# Fitting an antibody to an archaeal nucleotidyltransferase

The starting design is an antibody Fv, modeled with its heavy chain against an acidic loop and its light chain across neighboring strands and a helix. Its target is a nucleotidyltransferase, or possibly one domain of it, from Thermoplasmata archaeon HGW-Thermoplasmata-1. All structures here are computed, so every effect on binding is a prediction, not a measurement.

Target sequence: MDTHALIKIKEFKKELEDANVDPDRVVFFGSRTTDNYRDDSDIDLLVVSKKFRGVNVLKRGVMLYKHWNLDYPVDFICLTPEEFNERKNRFSIVSEALVAGVVV

Starting design: VH: EVQLQESGPSLVKPSQTLSLTCSVTGVSIVNNRWNWIRKFPGNKFEYMGYIEDEDDTDYNPSLKSRISFTRDTSKNQFYLKLNSVTTEDTATYYCAIIKRFIWGAGTTVTVSS VL: DVVMTQSPVSLPVSLGDQASISCRSSQSLLNIRGILKLHWFLQKPGQSPKLLIYKALVRTSGVPDRFSGSGSGTDFTFKISRVEAEDLGVYFCFQDLDGFATFGGGTKLEIK

Modelled complex:
Amino acid sequence: MDTHALIKIKEFKKELEDANVDPDRVVFFGSRTTDNYRDDSDIDLLVVSKKFRGVNVLKRGVMLYKHWNLDYPVDFICLTPEEFNERKNRFSIVSEALVAGVVV
Amino acid sequence: EVQLQESGPSLVKPSQTLSLTCSVTGVSIVNNRWNWIRKFPGNKFEYMGYIEDEDDTDYNPSLKSRISFTRDTSKNQFYLKLNSVTTEDTATYYCAIIKRFIWGAGTTVTVSS
Amino acid sequence: DVVMTQSPVSLPVSLGDQASISCRSSQSLLNIRGILKLHWFLQKPGQSPKLLIYKALVRTSGVPDRFSGSGSGTDFTFKISRVEAEDLGVYFCFQDLDGFATFGGGTKLEIK
């Protein structure tokens, strides 16, 4: 587990809250939540927010990158609460993130 | 601050082996994917391949028969060897961490008789 | 291998003009996580490449807002809304979807 990344992700979640992105859930997943990762490995985050409603799927992450201050590559999976609830109960990247990831 | 610097000969004769060094400061080479990229005259980039943990390498198929990468963790350096060079290997050579977009300044190598 | 086709090769402009650069890929650059793996950088003579736009749409920190990227799938556009003298140089797209990175042929932005 990359504990430095986890600390920074907690700070990022607070910044999103302060900026009215209103994250319902932030899940840290992928290789950095294991013992087998590289310094250049991606940080993988699932972010759920009602603020993504009506926003083009490809543009949702753009709303988040300006709040990302860590000098590591990050990938955002951005879902509305409705999309999250639909996918969490079937075999998907969302259900895999919930099983193997860390809720922030 | 992470910095990468390429070094090696500026002129190599055809059929010889080109050897380049990337010297790394600000981070250990142990835990990163280290890449070689070259830029030909005319602004054409070619990704050459990488070396990473446990000396795992993967090379561009176009170069696979002629190229090898190694590293020396005690010197915090990694290396490129390109065998049997021709004038078509004339290029500026860069070492980089692609995922973080950190590049060296590049070193220009001319292959000429 | 993913072929990247970039146009134009040379783009002469007057200062204050808009500049538009196209990059097209031989296959979709949208990965399985819904992330576009297409990026734009600038290289000036004697300097290291400078990343300007990543994931097709996102400006790198410190890059002025006159720079923008757009597109999806296989067709991507890079724009400068008002060209300044410091913007001159050669612009490149590249992809890092899977396998080895591949690069566009470059677009030289120059004063006409």

H: and L: mark the binder's heavy and light chains, each numbered sequentially. Unprefixed residues belong to the target.

At the loop, H:Glu52 forms a salt bridge with Arg38, H:Lys99 forms another with Asp42, and H:Asn31 hydrogen-bonds to Asp39, backbone to backbone. On the strands, L:Arg33 pairs with Asp44 and L:Lys55 with Asp75. L:Tyr54, L:Leu57 and L:Val58 cover the helix at Val62 and Tyr65.

## The helix and the acidic strands

The first variant changes H:valine 27 to threonine and L:tyrosine 54 to tryptophan, and it ranks lower than the start. H:Val27 only grazes Asp39, while the framework residue L:Tyr54 rests against Tyr65. The larger ring may fit poorly there, but the model finds no reliable pose to check.

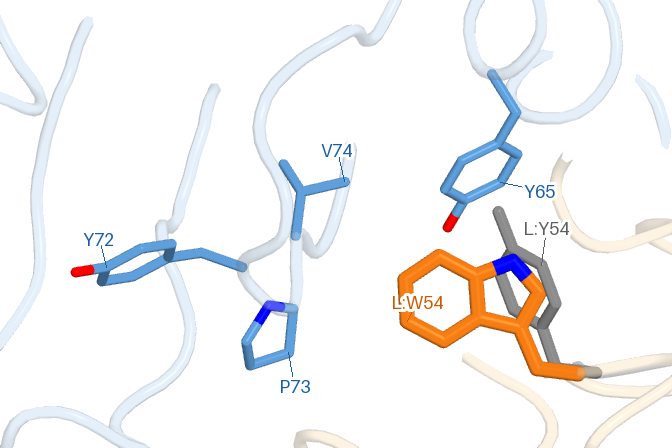
L:tyrosine 54 to tryptophan near Tyr65 and Pro73, with the old side chain gray, the new one orange and target residues blue. Throughout, dashed lines are the polar contacts of just the one model drawn; the text counts only contacts that most of the models share.

With L:isoleucine 35 to leucine and L:leucine 57 to valine, the design comes out behind in the prediction. The original side chains lie against Asp75 and Val62, respectively. Both edits keep hydrophobic character, which suggests that shape matters at one site or both, though the new pose is uncertain.

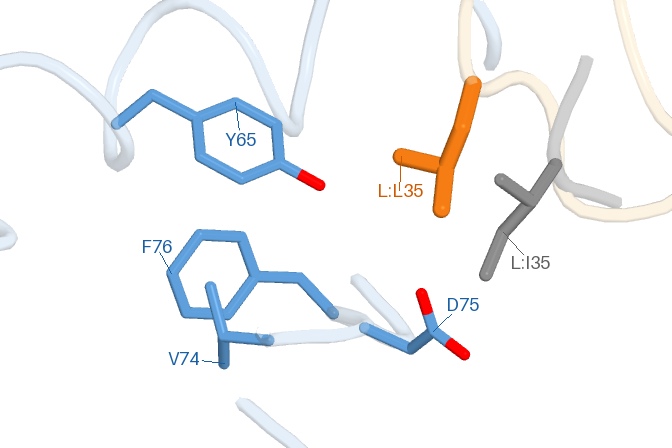
L:isoleucine 35 to leucine beside Val74, Asp75 and Phe76.

Changing L:arginine 33 to lysine and L:lysine 37 to arginine makes the design far more likely to bind, by the model. Where L:Arg33 pairs only with Asp44, the lysine bridges Asp42, Asp44 and Asp75 and packs against Asp75 and Ile77. Its compact charged tip plausibly fits among the carboxylates better than arginine's broad one. Position L:37 goes from no steady contact to brushing Asp75, and H:Asn32 gains a hydrogen bond to the Asp40 backbone. Both edits carry forward into the working design.

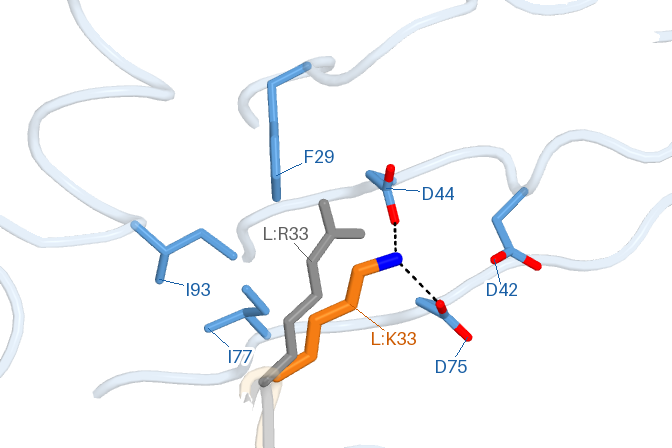
L:arginine 33 to lysine among Asp42, Asp44, Asp75 and Ile77.

A variant with H:glutamate 52 to valine and L:lysine 33 to serine ranks far lower than the working design, and has no dependable pose. Valine cannot keep the salt bridge to Arg38, and serine is too short and uncharged to serve the aspartate cluster. Either loss could explain the drop.

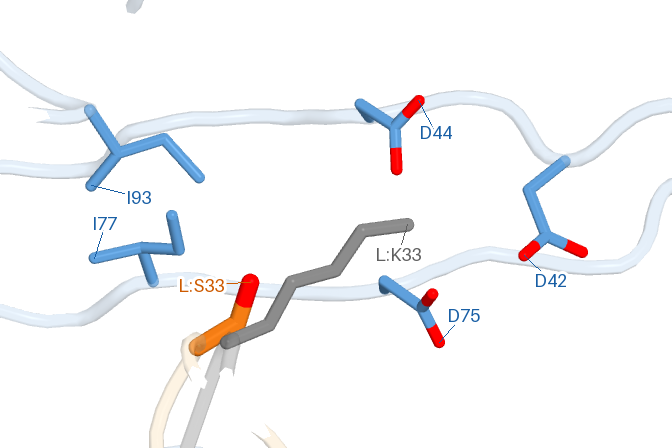
L:lysine 33 to serine near Asp42, Asp44 and Asp75.

## The loop around Asp39

Combining H:asparagine 31 to aspartate with H:arginine 33 to glycine puts the design well behind in the prediction. Their backbone hydrogen bonds, to Asp39 and Asp40 respectively, disappear, and both new residues merely skim Asp39. H:Asn32 loses its bond to Asp40 too. Charge repulsion from the aspartate, extra flexibility from the glycine, or both may unsettle this stretch of CDR-H1.

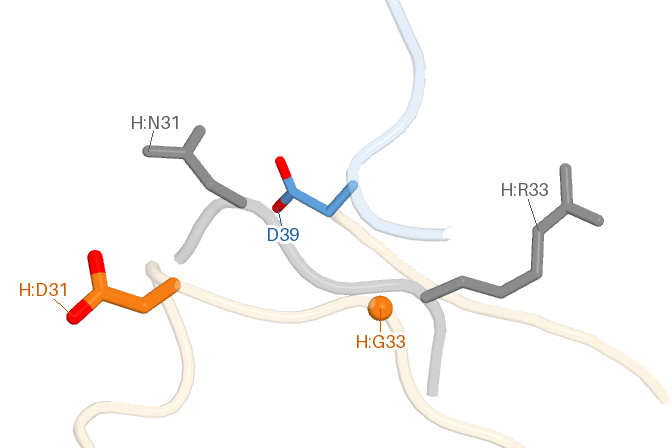
H:asparagine 31 to aspartate and H:arginine 33 to glycine near Asp39, with the old binder laid onto the new pose.

The pairing of H:asparagine 31 to arginine and L:tyrosine 54 to glutamine ranks about level, and the working design stays. Arginine keeps the backbone bond to Asp39, which needs no particular side chain to form. Glutamine gives up the packing on Tyr65, so that contact seems dispensable here, unless the arginine offsets its loss.

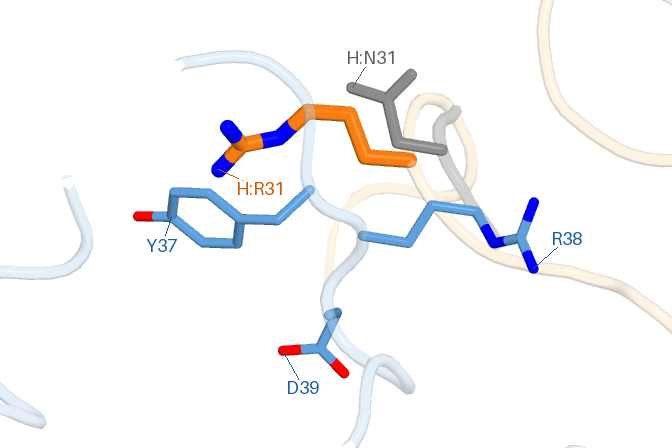
H:asparagine 31 to arginine beside Tyr37, Arg38 and Asp39.

Next come H:asparagine 32 to aspartate, H:aspartate 53 to tyrosine, L:leucine 30 to valine and L:valine 58 to methionine. This variant is much less likely to bind, by the model. In the working design, H:Asn32 touches Asp39 and bonds to Asp40, H:Asp53 leans on Arg38, L:Leu30 grazes Leu58, and L:Val58 covers Val62 and Tyr65. A new negative charge beside two aspartates is one suspect, but no clear pose emerges.

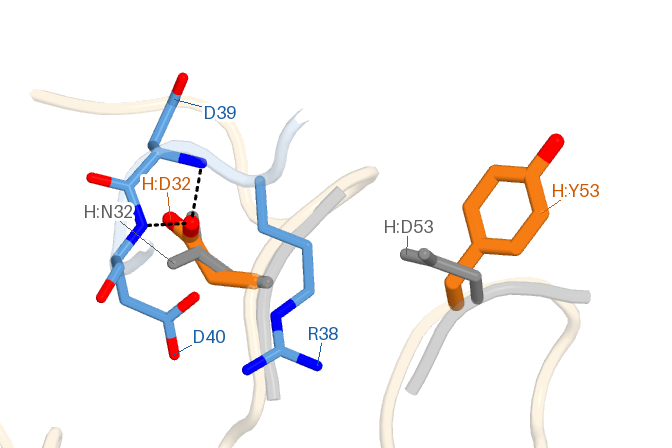
H:asparagine 32 to aspartate and H:aspartate 53 to tyrosine near Arg38, Asp39 and Asp40.

With H:asparagine 32 to isoleucine and H:aspartate 53 to asparagine, the design ranks higher. Isoleucine trades the hydrogen bond to Asp40 for packing against both Asp39 and Asp40. Position H:53 lets go of Arg38, while H:Arg33 and H:Glu52 close in on it. Snugger packing and one less negative charge facing an acidic surface may both help. Both edits join the working design.

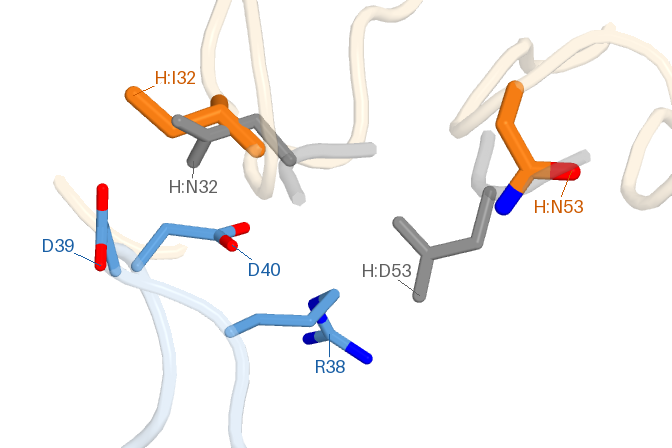
H:asparagine 32 to isoleucine and H:aspartate 53 to asparagine beside Arg38, Asp39 and Asp40.

## CDR-L1 and the heavy-chain loops

Another variant carries H:asparagine 31 to serine, H:arginine 100 to lysine, L:glycine 34 to asparagine and L:leucine 38 to valine. It comes out ahead in the prediction, and all four edits are kept. Serine preserves the backbone bond to Asp39 with less packing, and H:Lys100 settles against Pro73, which the arginine only brushes. L:Asn34 lightly touches Val57 as well as Leu58, while L:38 remains out of steady contact. These small shifts do not clearly explain the gain.

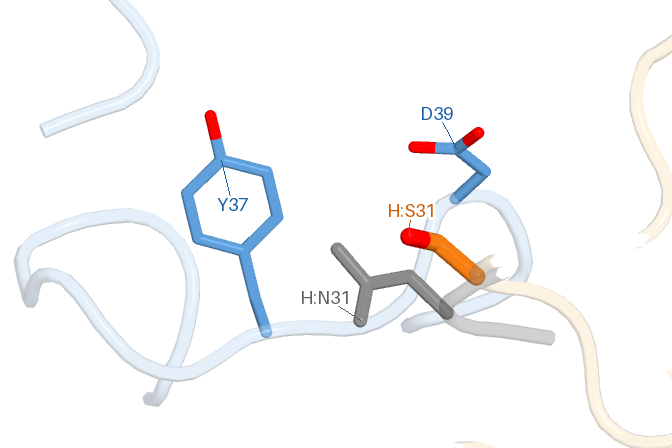
H:asparagine 31 to serine beside Tyr37 and Asp39.

The set of H:isoleucine 32 to aspartate, L:leucine 30 to valine, L:asparagine 34 to threonine and L:leucine 36 to glycine ranks much lower, with no trustworthy pose. The three light-chain positions have only faint contacts around Leu58, whereas H:Ile32 sits against Asp39 and Asp40. Repulsion there is again plausible, although both variants with H:Asp32 also carry L:Val30.

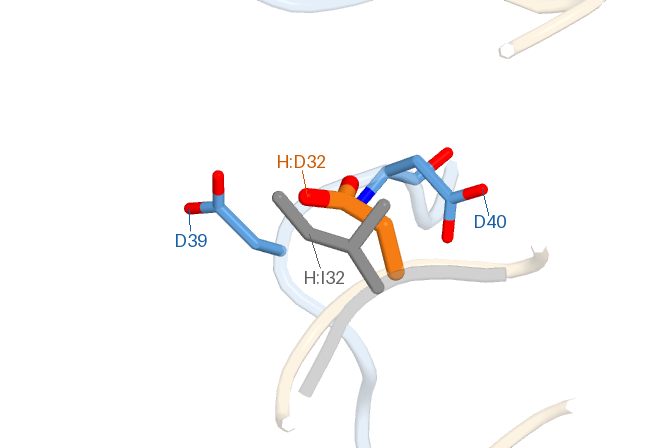
H:isoleucine 32 to aspartate next to Asp39 and Asp40.

Editing L:leucine 30 to proline, L:asparagine 34 to histidine, L:tyrosine 54 to histidine and L:lysine 55 to arginine leaves the design far behind in the prediction. The first two positions skim the helix, and L:Tyr54 packs on Tyr65. L:Lys55 has the most to lose, as it hydrogen-bonds to Tyr65 and the Val74 backbone while pairing with Asp75. Arginine may not match that geometry, but the uncertain pose leaves the cause open.

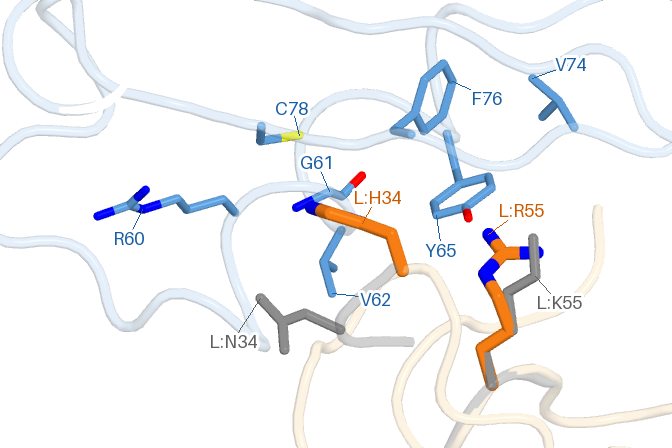
L:asparagine 34 to histidine and L:lysine 55 to arginine near Val62, Tyr65 and Val74, with the variant laid onto the earlier design's pose.

## Opposite Arg38 and Tyr65

Together, H:arginine 33 to threonine, H:lysine 99 to arginine, L:leucine 30 to asparagine and L:isoleucine 35 to leucine make the design far less likely to bind, by the model. The edits reach H:Arg33's contacts with Arg38 and Asp40, H:Lys99's salt bridge to Asp42, and light-chain contacts with Leu58 and Asp75. With no settled pose, their effects cannot be separated.

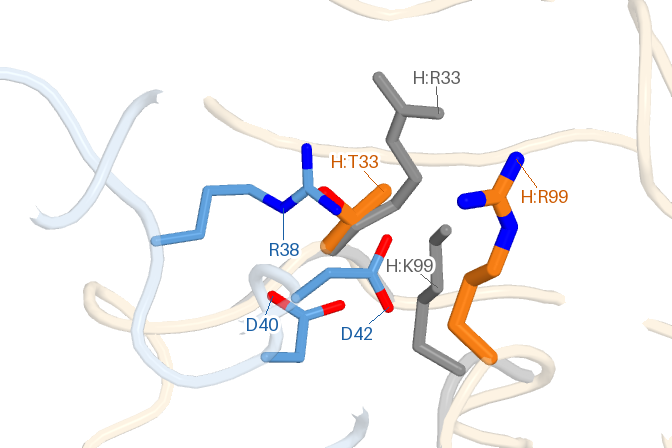
H:lysine 99 to arginine and H:arginine 33 to threonine near Arg38, Asp40 and Asp42, with the variant laid onto the earlier design's pose.

A variant with H:arginine 33 to serine and L:tyrosine 54 to asparagine ranks far lower. Serine removes the like-charge pairing with Arg38 and keeps both the packing there and the backbone bond to Asp40. However, H:Lys99 now sits close to Arg38, L:Asn54 loses touch with Tyr65, and L:Lys55 loses its hydrogen bond to that tyrosine. The cost could arise on either chain.

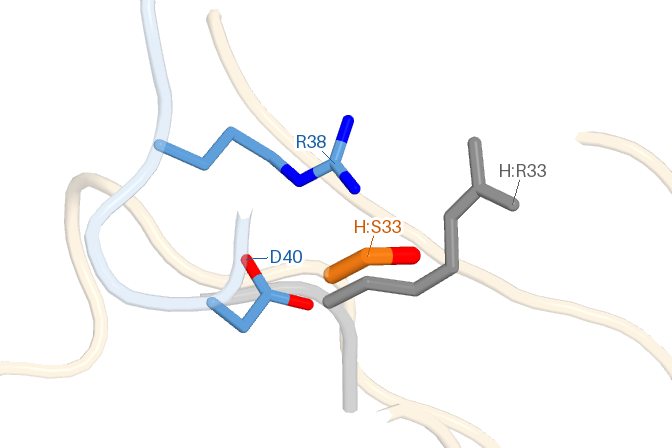
H:arginine 33 to serine beside Arg38 and Asp40.

With H:isoleucine 32 to phenylalanine, H:arginine 33 to proline, L:arginine 37 to alanine and L:tyrosine 54 to arginine, the design falls well behind in the prediction. No convincing pose remains. Alanine cannot make the salt bridge that L:Arg37 forms with Asp75 in the working design, and proline restricts a backbone that bonds to Asp40. The other two edits may disturb packing at Asp39, Asp40 and Tyr65.

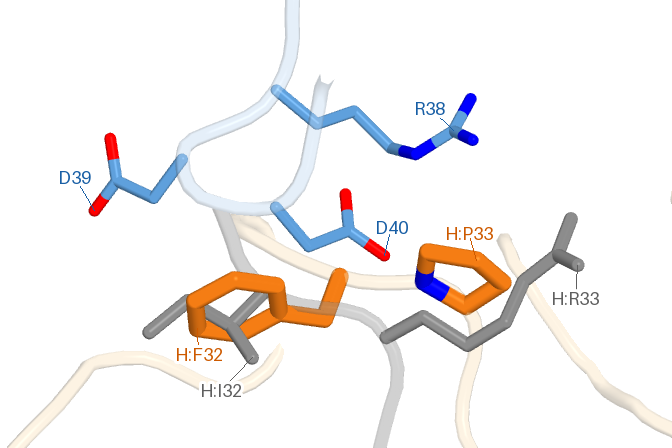
H:arginine 33 to proline and H:isoleucine 32 to phenylalanine near Arg38, Asp39 and Asp40.

Changing H:arginine 33 to glutamate and L:tyrosine 54 to methionine yields a variant that ranks lower. Methionine still packs on Tyr65, and glutamate retains the Arg38 packing and Asp40 bond, but forms no salt bridge with Arg38. Meanwhile H:Lys99 loses its bridge to Asp42 and lies near Arg38. Reversing one charge seems to disturb its neighbors.

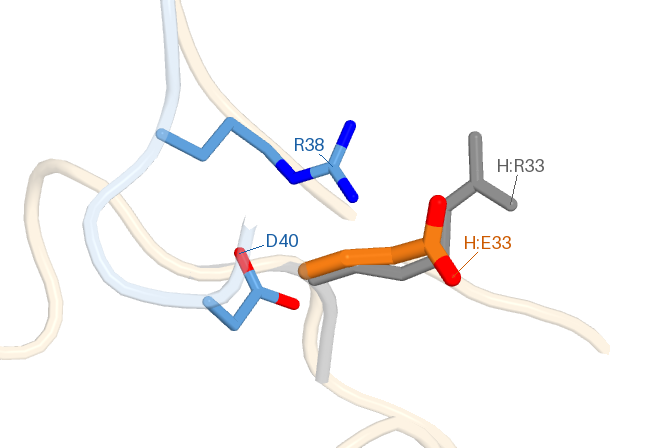
H:arginine 33 to glutamate beside Arg38 and Asp40.

## What this target wants

The best design ranks far higher than the start and has a confidently predicted interface. It carries H:Ser31, H:Ile32, H:Asn53, H:Lys100, L:Lys33, L:Asn34, L:Arg37 and L:Val38.

Final design: VH: EVQLQESGPSLVKPSQTLSLTCSVTGVSIVSIRWNWIRKFPGNKFEYMGYIENEDDTDYNPSLKSRISFTRDTSKNQFYLKLNSVTTEDTATYYCAIIKKFIWGAGTTVTVSS VL: DVVMTQSPVSLPVSLGDQASISCRSSQSLLNIKNILRVHWFLQKPGQSPKLLIYKALVRTSGVPDRFSGSGSGTDFTFKISRVEAEDLGVYFCFQDLDGFATFGGGTKLEIK

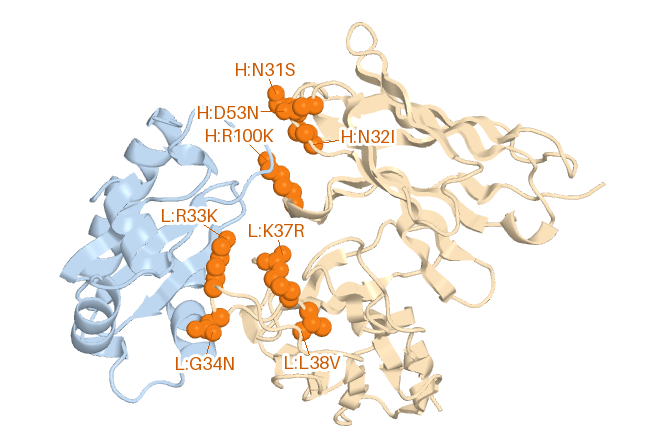
The final complex, with the target pale blue, the binder pale orange and side chains that differ from the start as orange spheres.

The predictions favor well-placed positive charges: L:Lys33 between Asp44 and Asp75, L:Arg37 and L:Lys55 at Asp75, and H:Lys99 at Asp42. At the loop, they favor H:Glu52 opposite Arg38, a neutral packing side chain at H:32, and backbone bonds from H:31 and H:33. Position H:31 accepts asparagine, arginine or serine. Hydrophobic side chains at L:35, L:57 and L:58 complete the fit against the strand and helix, while L:Tyr54's packing looks less essential.

The predictions disfavor aspartate at H:31 or H:32, removing the salt-bridging charges, and assuming that lysine and arginine are interchangeable. They also favor keeping H:Arg33 despite its closeness to Arg38, since every variant replacing it ranks lower. Because edits always come in groups, each of these preferences is an inference.